The target was a MurR/RpiR family transcriptional regulator from Bacillaceae, possibly a single domain of it.

Target sequence: MEYLAENLIYGIECSMSKFTRTEEELAKYILQQPDEVSQLTISQIAKKLHISPATITRFCQKLTFSGFNEFRHELKRFVDLQNTPTIMKNIKQVDYFAKLYQDHLEPV

Starting minibinder: SKKEILFRQILALGDQGKFKEVVKVGKEFLKLERKEARSPKEKRFFKDLAFPIANIAKNNGMEKEYDEIYKAIKAQ

A model of the two together, with the target as the first chain:
Amino acid sequence: MEYLAENLIYGIECSMSKFTRTEEELAKYILQQPDEVSQLTISQIAKKLHISPATITRFCQKLTFSGFNEFRHELKRFVDLQNTPTIMKNIKQVDYFAKLYQDHLEPV
Amino acid sequence: SKKEILFRQILALGDQGKFKEVVKVGKEFLKLERKEARSPKEKRFFKDLAFPIANIAKNNGMEKEYDEIYKAIKAQ
Repeated sequence: MEYLAENLIYGIECSMSKFTRTEEELAKYILQQPDEVSQLTISQIAKKLHISPATITRFCQKLTFSGFNEFRHELKRFVDLQNTPTIMKNIKQVDYFAKLYQDHLEPV
Repeated sequence: SKKEILFRQILALGDQGKFKEVVKVGKEFLKLERKEARSPKEKRFFKDLAFPIANIAKNNGMEKEYDEIYKAIKAQ
């Protein structure tokens, strides 16, 4: 899960050459304003960029998401990771690792 | 057991904020876990344990260790 959010921007950048002109504009908006996009509805983005919601849905599907809602969920995770100090990210990862292994040894 | 010793070391290093050492010990831990992962459930468990170690490696600029762990995840 966490690694997928970190890969989102990489996936957009690697796909740029395969985007139509309209999809490039959408990708550039997302890359420049990920926090803003993560807070908007599909209709609000469509209105801002003068594109159809169907165009946004197809863009998300090109990136292997089922639609905009799944894409926005992962974008929000990416934004949240940017705002989390590195030491806190590391602490959370050790805690998650420990919980997984301990629960495996002593299931309740 | 050796896995339990490594696990305790990971916790202690994490408490000390020594996250690069967590990755190094974590790689040893994951090698032992990988050897035991035979069934689909055990392979899934290995991957679930490996992801947080890989993420710590990435967060700390350990690109070689990140790539090695990620390759092991993909191989399962």

All structures and effects on binding were computed, not measured.

## Round 1: D48→H

Binder D48, in helix 3, only grazed target Y96 and L100. Replacing it with histidine was predicted to be neutral. H48 packed against target M1, apparently to little benefit, and the starting design remained the parent sequence.

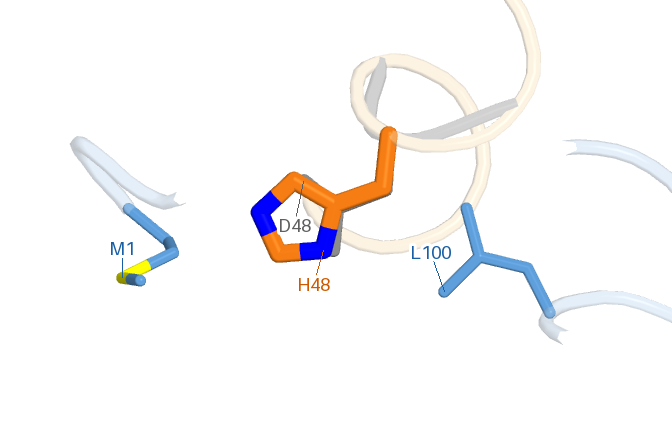
D48→H near target M1 and L100, with the old binder overlaid on the new pose (old side chain gray, new orange, target blue). Each close-up shows one of several predicted models, with close polar atoms joined by dashes; the discussion ignores those that don't recur across predictions.

## Round 2: D48→H, P52→T, Y66→E

D48→H was combined with replacements of binder P52, which packed on target Q93, Y96 and F97, and Y66, a helix 4 residue without a stable contact. Computed binding went up, and this variant became the parent sequence.

H48 touched target M1 and Y3, T52 retained Y96 and F97, and E66 hydrogen-bonded to Y10. Binder F51 also reached target G11. The new bond and the removal of a proline from helix 3 may both have helped, but this round did not separate them.

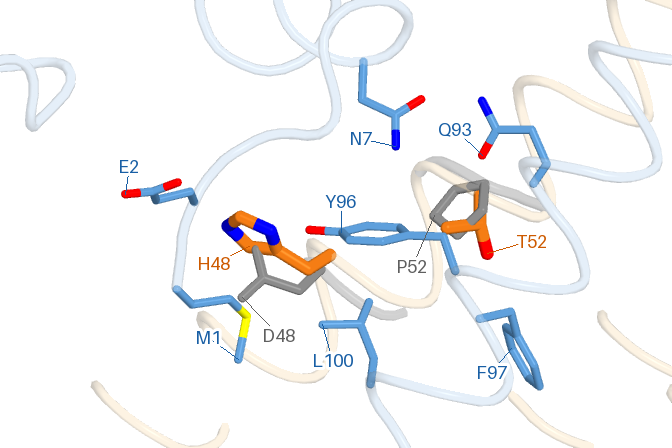
P52→T and D48→H with target M1, Q93, Y96 and F97, the old binder overlaid on the new pose.

## Round 3: I10→F, F51→D, I73→T

Binder I10 (helix 1) contacted target F97, F51 (helix 3) lay across Y3, N7, Y10, G11 and C14, and I73 (helix 4) touched C14. The triple replacement was predicted to be strongly deleterious and was discarded. No reliable complex emerged. Exchanging a broadly packed ring for a short, charged side chain was a plausible cause, although the other replacements could have contributed.

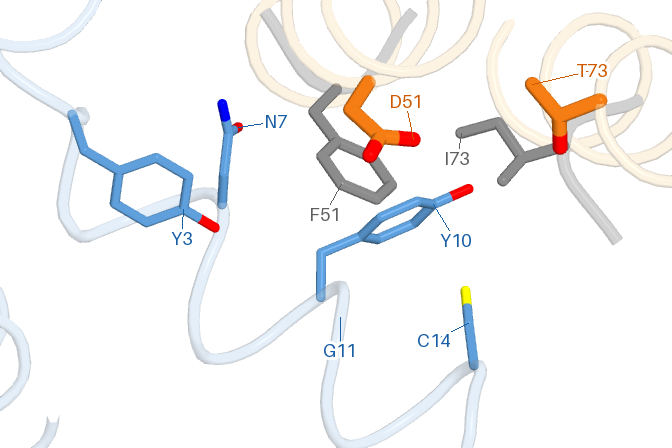
F51→D and I73→T with target Y3, N7, Y10, G11 and C14.

## Round 4: F19→V, N55→Q, I73→V

Binder F19, in helix 2, packed on target I87, N90 and V94. N55, in helix 3, touched E6, Y10 and Q93 and hydrogen-bonded to N7, while I73 contacted C14. The variant underperformed in silico and was not kept.

V73 retained C14, but V19 reached only N90 and Q55 lacked the N7 bond. Binder N59 also lost its hydrogen bonds to target E6 and N90. These losses probably outweighed new bonds from binder T52 and A54.

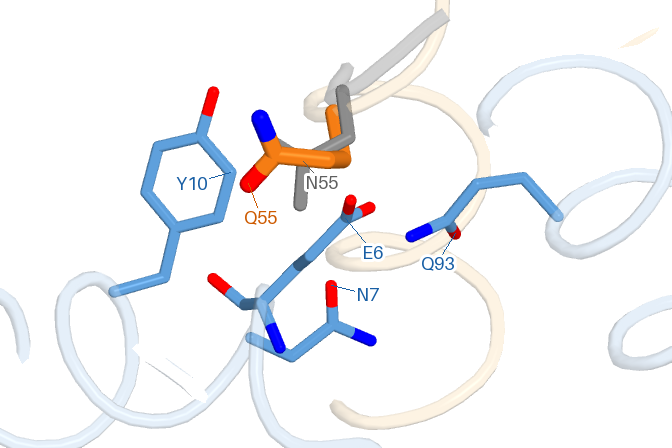
N55→Q with target E6, N7, Y10 and Q93.

## Round 5: F19→T, T52→F, I56→S

Alongside F19, this round changed binder T52, which rested on target Y96 and F97, and its helix 3 neighbor I56, on Q93. Computed binding fell sharply, so the parent sequence stood. The complex could not be modelled with confidence. Lost hydrophobic packing at 19 and 56, or crowding at 52, could have been responsible.

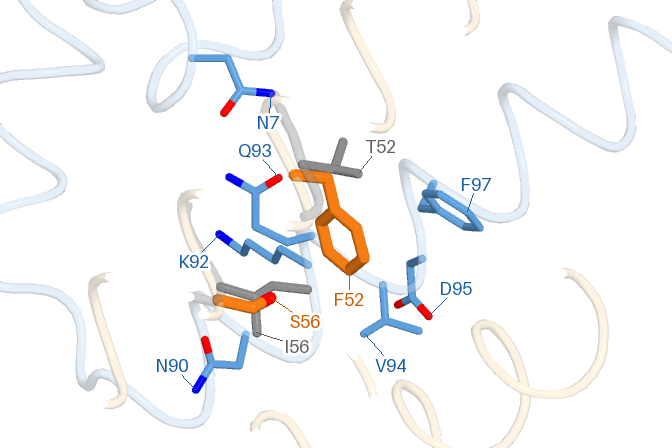
T52→F and I56→S near target N7, N90, Q93 and F97, with the variant overlaid on the earlier pose.

## Round 6: F51→Y

A hydroxyl was added to binder F51, the ring spanning the target surface from Y3 to C14. The replacement was predicted to be neutral and was not retained. Y51 kept Y3, N7, Y10 and G11 but lost C14, suggesting that the ring did the work and the hydroxyl added little.

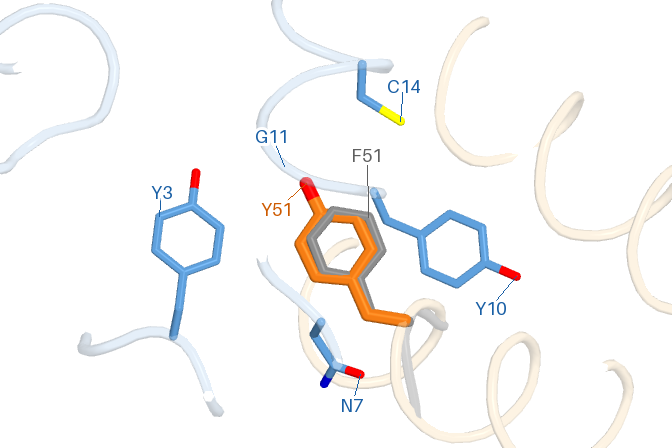
F51→Y with target Y3, N7, Y10, G11 and C14.

## Round 7: E66→Y

Binder E66, hydrogen-bonded to target Y10, was returned to tyrosine. Computed binding went down, and glutamate stayed. Y66 packed on Y10 without bonding to it, and binder N59 lost its bond to target E6. This isolated reversal supported a role for E66 in the round 2 gain, probably as an acceptor for the Y10 hydroxyl.

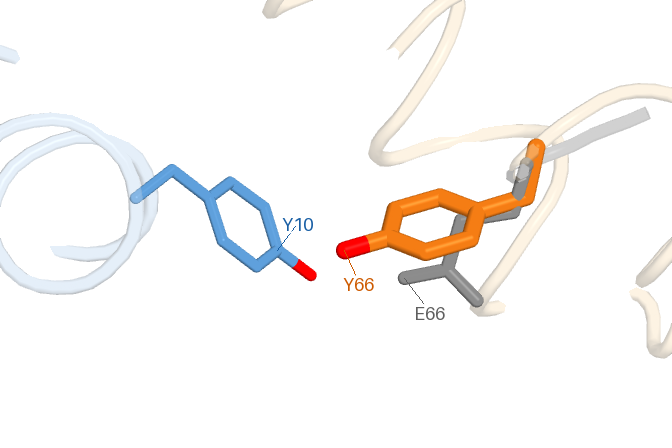
E66→Y beside target Y10.

## Round 8: F7→I, F45→T, A54→L

Binder F7 (helix 1) packed on target F97, A98, Y101 and Q102. In helix 3, F45 touched M1, L100, Y101 and H104, and A54 touched Y10. The variant performed about as well as the parent sequence in silico and was not adopted.

I7 kept F97 and Y101, T45 contacted M1, H104 and L105, and L54 stayed on Y10. New packing by binder F29 and E33 on target L105 may have offset the smaller side chains at 7 and 45.

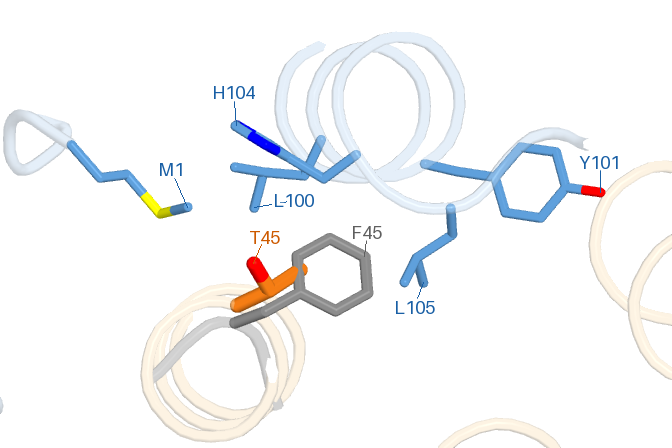
F45→T with target M1, L100, Y101, H104 and L105.

## Round 9: N55→M

Binder N55 lay against target E6, Y10 and Q93 and hydrogen-bonded to N7. Methionine was predicted to be beneficial and entered the parent sequence. M55 kept the same packing partners while giving up the bond. The contacts alone did not explain the gain, but a flexible, nonpolar chain may have fitted better between the two target helices.

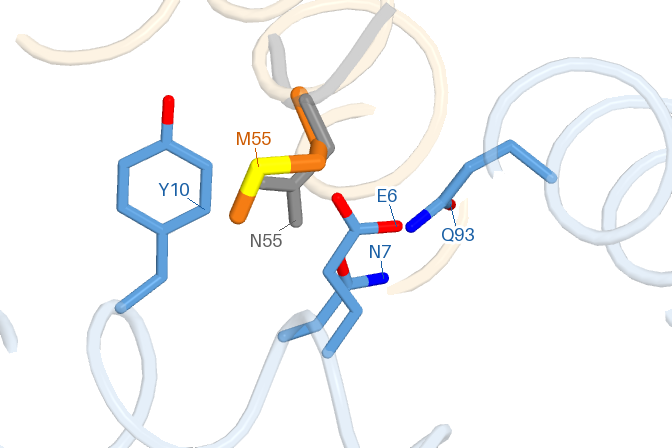
N55→M with target E6, N7, Y10 and Q93.

## Round 10: F51→W, A54→P, M55→F

Binder F51, A54 and M55 all packed on target Y10, and A54 also made a backbone hydrogen bond to it. Replacing them together drove computed binding far down, and none of the changes was kept. The predicted placement was unreliable. Proline may have distorted helix 3, or the larger rings may have crowded the site.

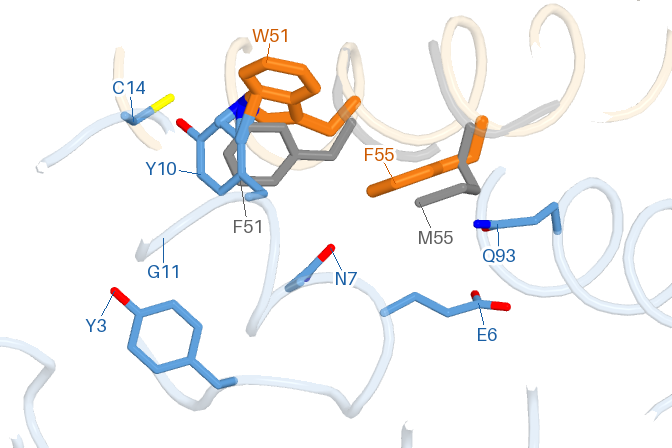
F51→W and M55→F with target Y3, E6, N7, Y10, C14 and Q93.

## Round 11: Y70→I

Binder Y70, in helix 4, packed on target Y10 and C14. The isoleucine variant outperformed the parent sequence in silico by a wide margin and replaced it. I70 touched only Y10, while binder M55 gained target I9. The smaller side chain may have let the binder settle more closely around Y10.

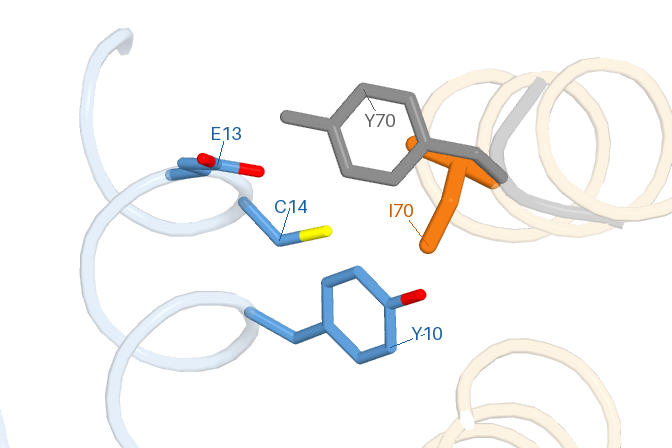
Y70→I with target Y10, E13 and C14.

## Round 12: A54→K

Binder A54 met target Y10 through both packing and a backbone hydrogen bond. Lysine was predicted to be strongly deleterious and was rejected. K54 made no persistent contact, binder F51 lost target G11 and C14, and M55 lost I9. The long, charged chain probably disturbed the close fit at Y10.

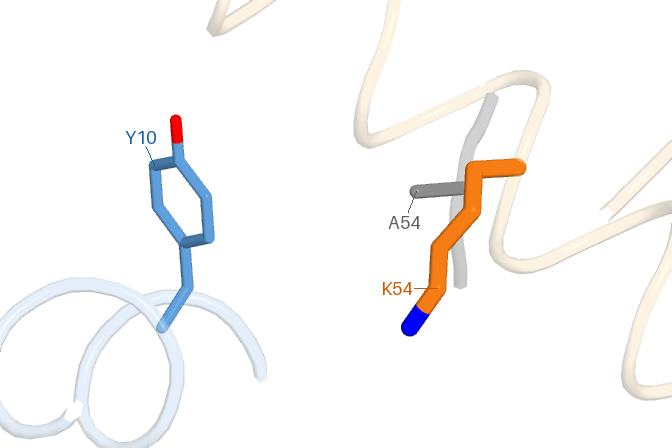
A54→K beside target Y10.

## Round 13: N59→D

Binder N59, in helix 3, hydrogen-bonded to target E6 and N90 and packed on T86. With aspartate, computed binding dropped steeply, so asparagine was retained. D59 only brushed T86, K89 and N90, and binder A54 lost its hold on Y10. Aspartate lacks the amide's hydrogen-bond donor and would be expected to repel E6.

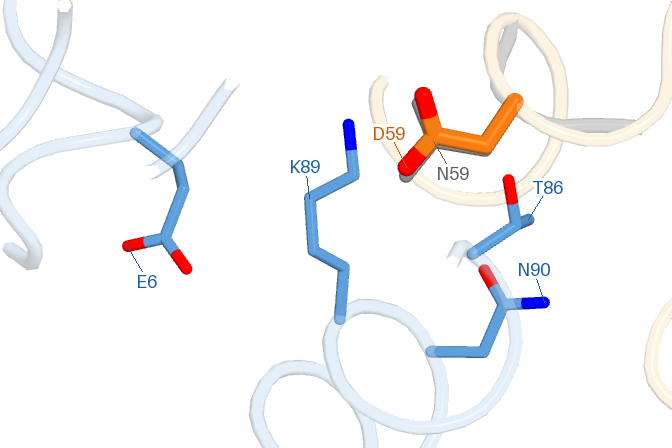
N59→D with target E6, T86, K89 and N90.

## Round 14: M55→I

Binder M55 packed on target E6, I9, Y10 and Q93. The isoleucine variant underperformed badly in silico and was dropped. I55 touched N7 instead of I9, and the backbone bond from binder A54 to Y10 disappeared. Hydrophobicity alone seemed insufficient, as the shorter, β-branched chain probably could not match methionine's reach.

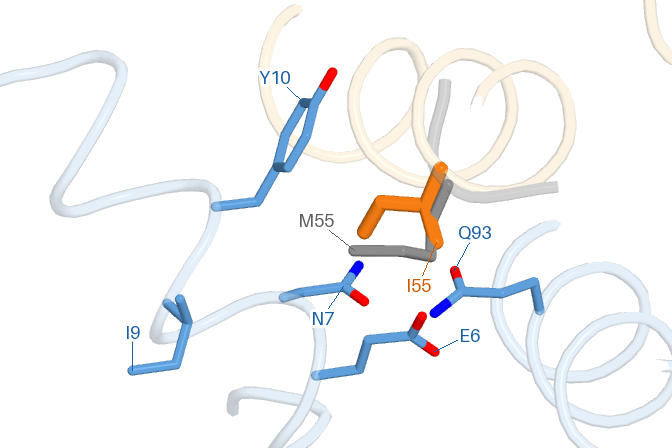
M55→I with target E6, N7, I9, Y10 and Q93.

## Round 15: K3→R, F19→I, R44→M

Binder K3 (helix 1) and R44 (helix 3) had only glancing contacts with target Y101 and M1, respectively, whereas F19 packed on N90 and V94. The combination was predicted to be strongly deleterious and was set aside.

R3 remained marginal, M44 had no stable partner, and I19 lost V94. Binder N59 also lost target T86 and N90. As in round 4, a smaller residue at 19 accompanied the loss of N59 bonding, implicating F19 without isolating it.

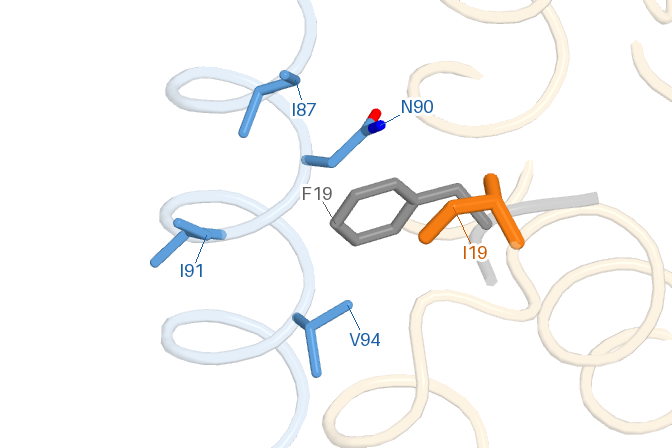
F19→I with target I87, N90, I91 and V94.

## Round 16: A54→L

Binder A54, still packed and backbone-bonded to target Y10, was changed to leucine on its own. Computed binding went down markedly, leaving the parent sequence unchanged. L54 scarcely reached Y10 and C14, binder E66 lost its bond to Y10, and N59 lost its bond to E6.

The same replacement had been part of the neutral variant in round 8. The fit after N55→M and Y70→I may have left less room, or the accompanying replacements in that round may have masked a cost.

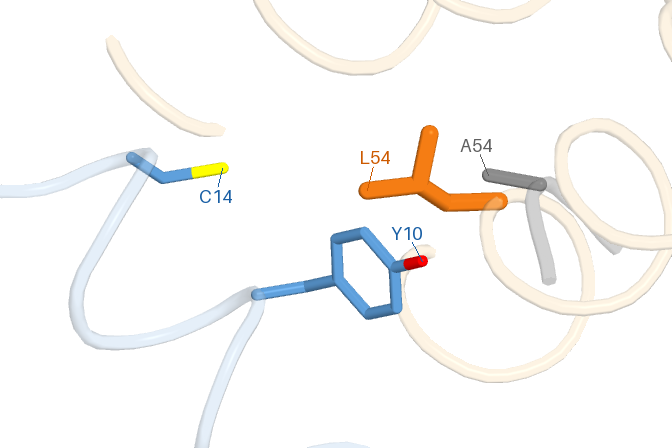
A54→L with target Y10 and C14.

## Final design and interface preferences

The best design came from round 11 and carried D48→H, P52→T, N55→M, Y66→E and Y70→I. It far outperformed the starting design in silico, with a confidently predicted interface.

Final minibinder: SKKEILFRQILALGDQGKFKEVVKVGKEFLKLERKEARSPKEKRFFKHLAFTIAMIAKNNGMEKEEDEIIKAIKAQ

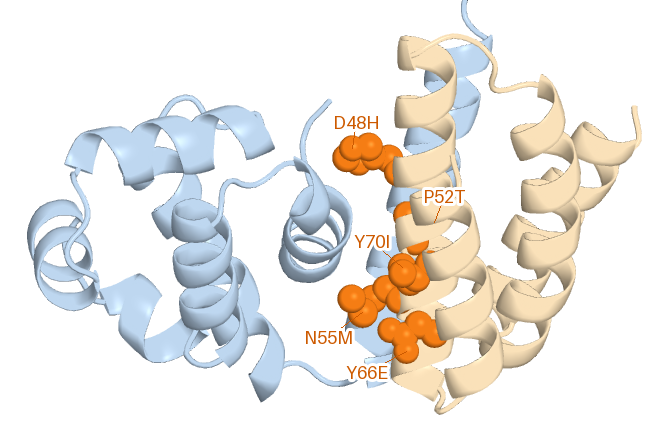
The final complex, with the target pale blue, the binder pale orange and side chains differing from the start as orange spheres.

The predictions favored a close fit around target Y10. This involved an aromatic ring at binder 51 (phenylalanine or tyrosine), a small alanine at 54, a flexible methionine at 55, a hydrogen-bonding glutamate at 66, and isoleucine rather than tyrosine at 70. Nearby, they favored an uncharged amide at binder 59, bridging target E6 and N90.

On the target helix bearing F97 and Y101, binder F7, I10, F29, F45, L49, T52 and I53 supplied largely hydrophobic packing, while I56 covered Q93 and F19 covered N90 and V94. These positions were not tested singly. Smaller residues at 7 and 45 were tolerated in one combination, whereas every variant that shrank F19 underperformed in silico.

The clearest features to avoid, according to the single-replacement predictions, were lysine or leucine at 54 in the final design, isoleucine at 55, aspartate at 59, and tyrosine at 66 or 70.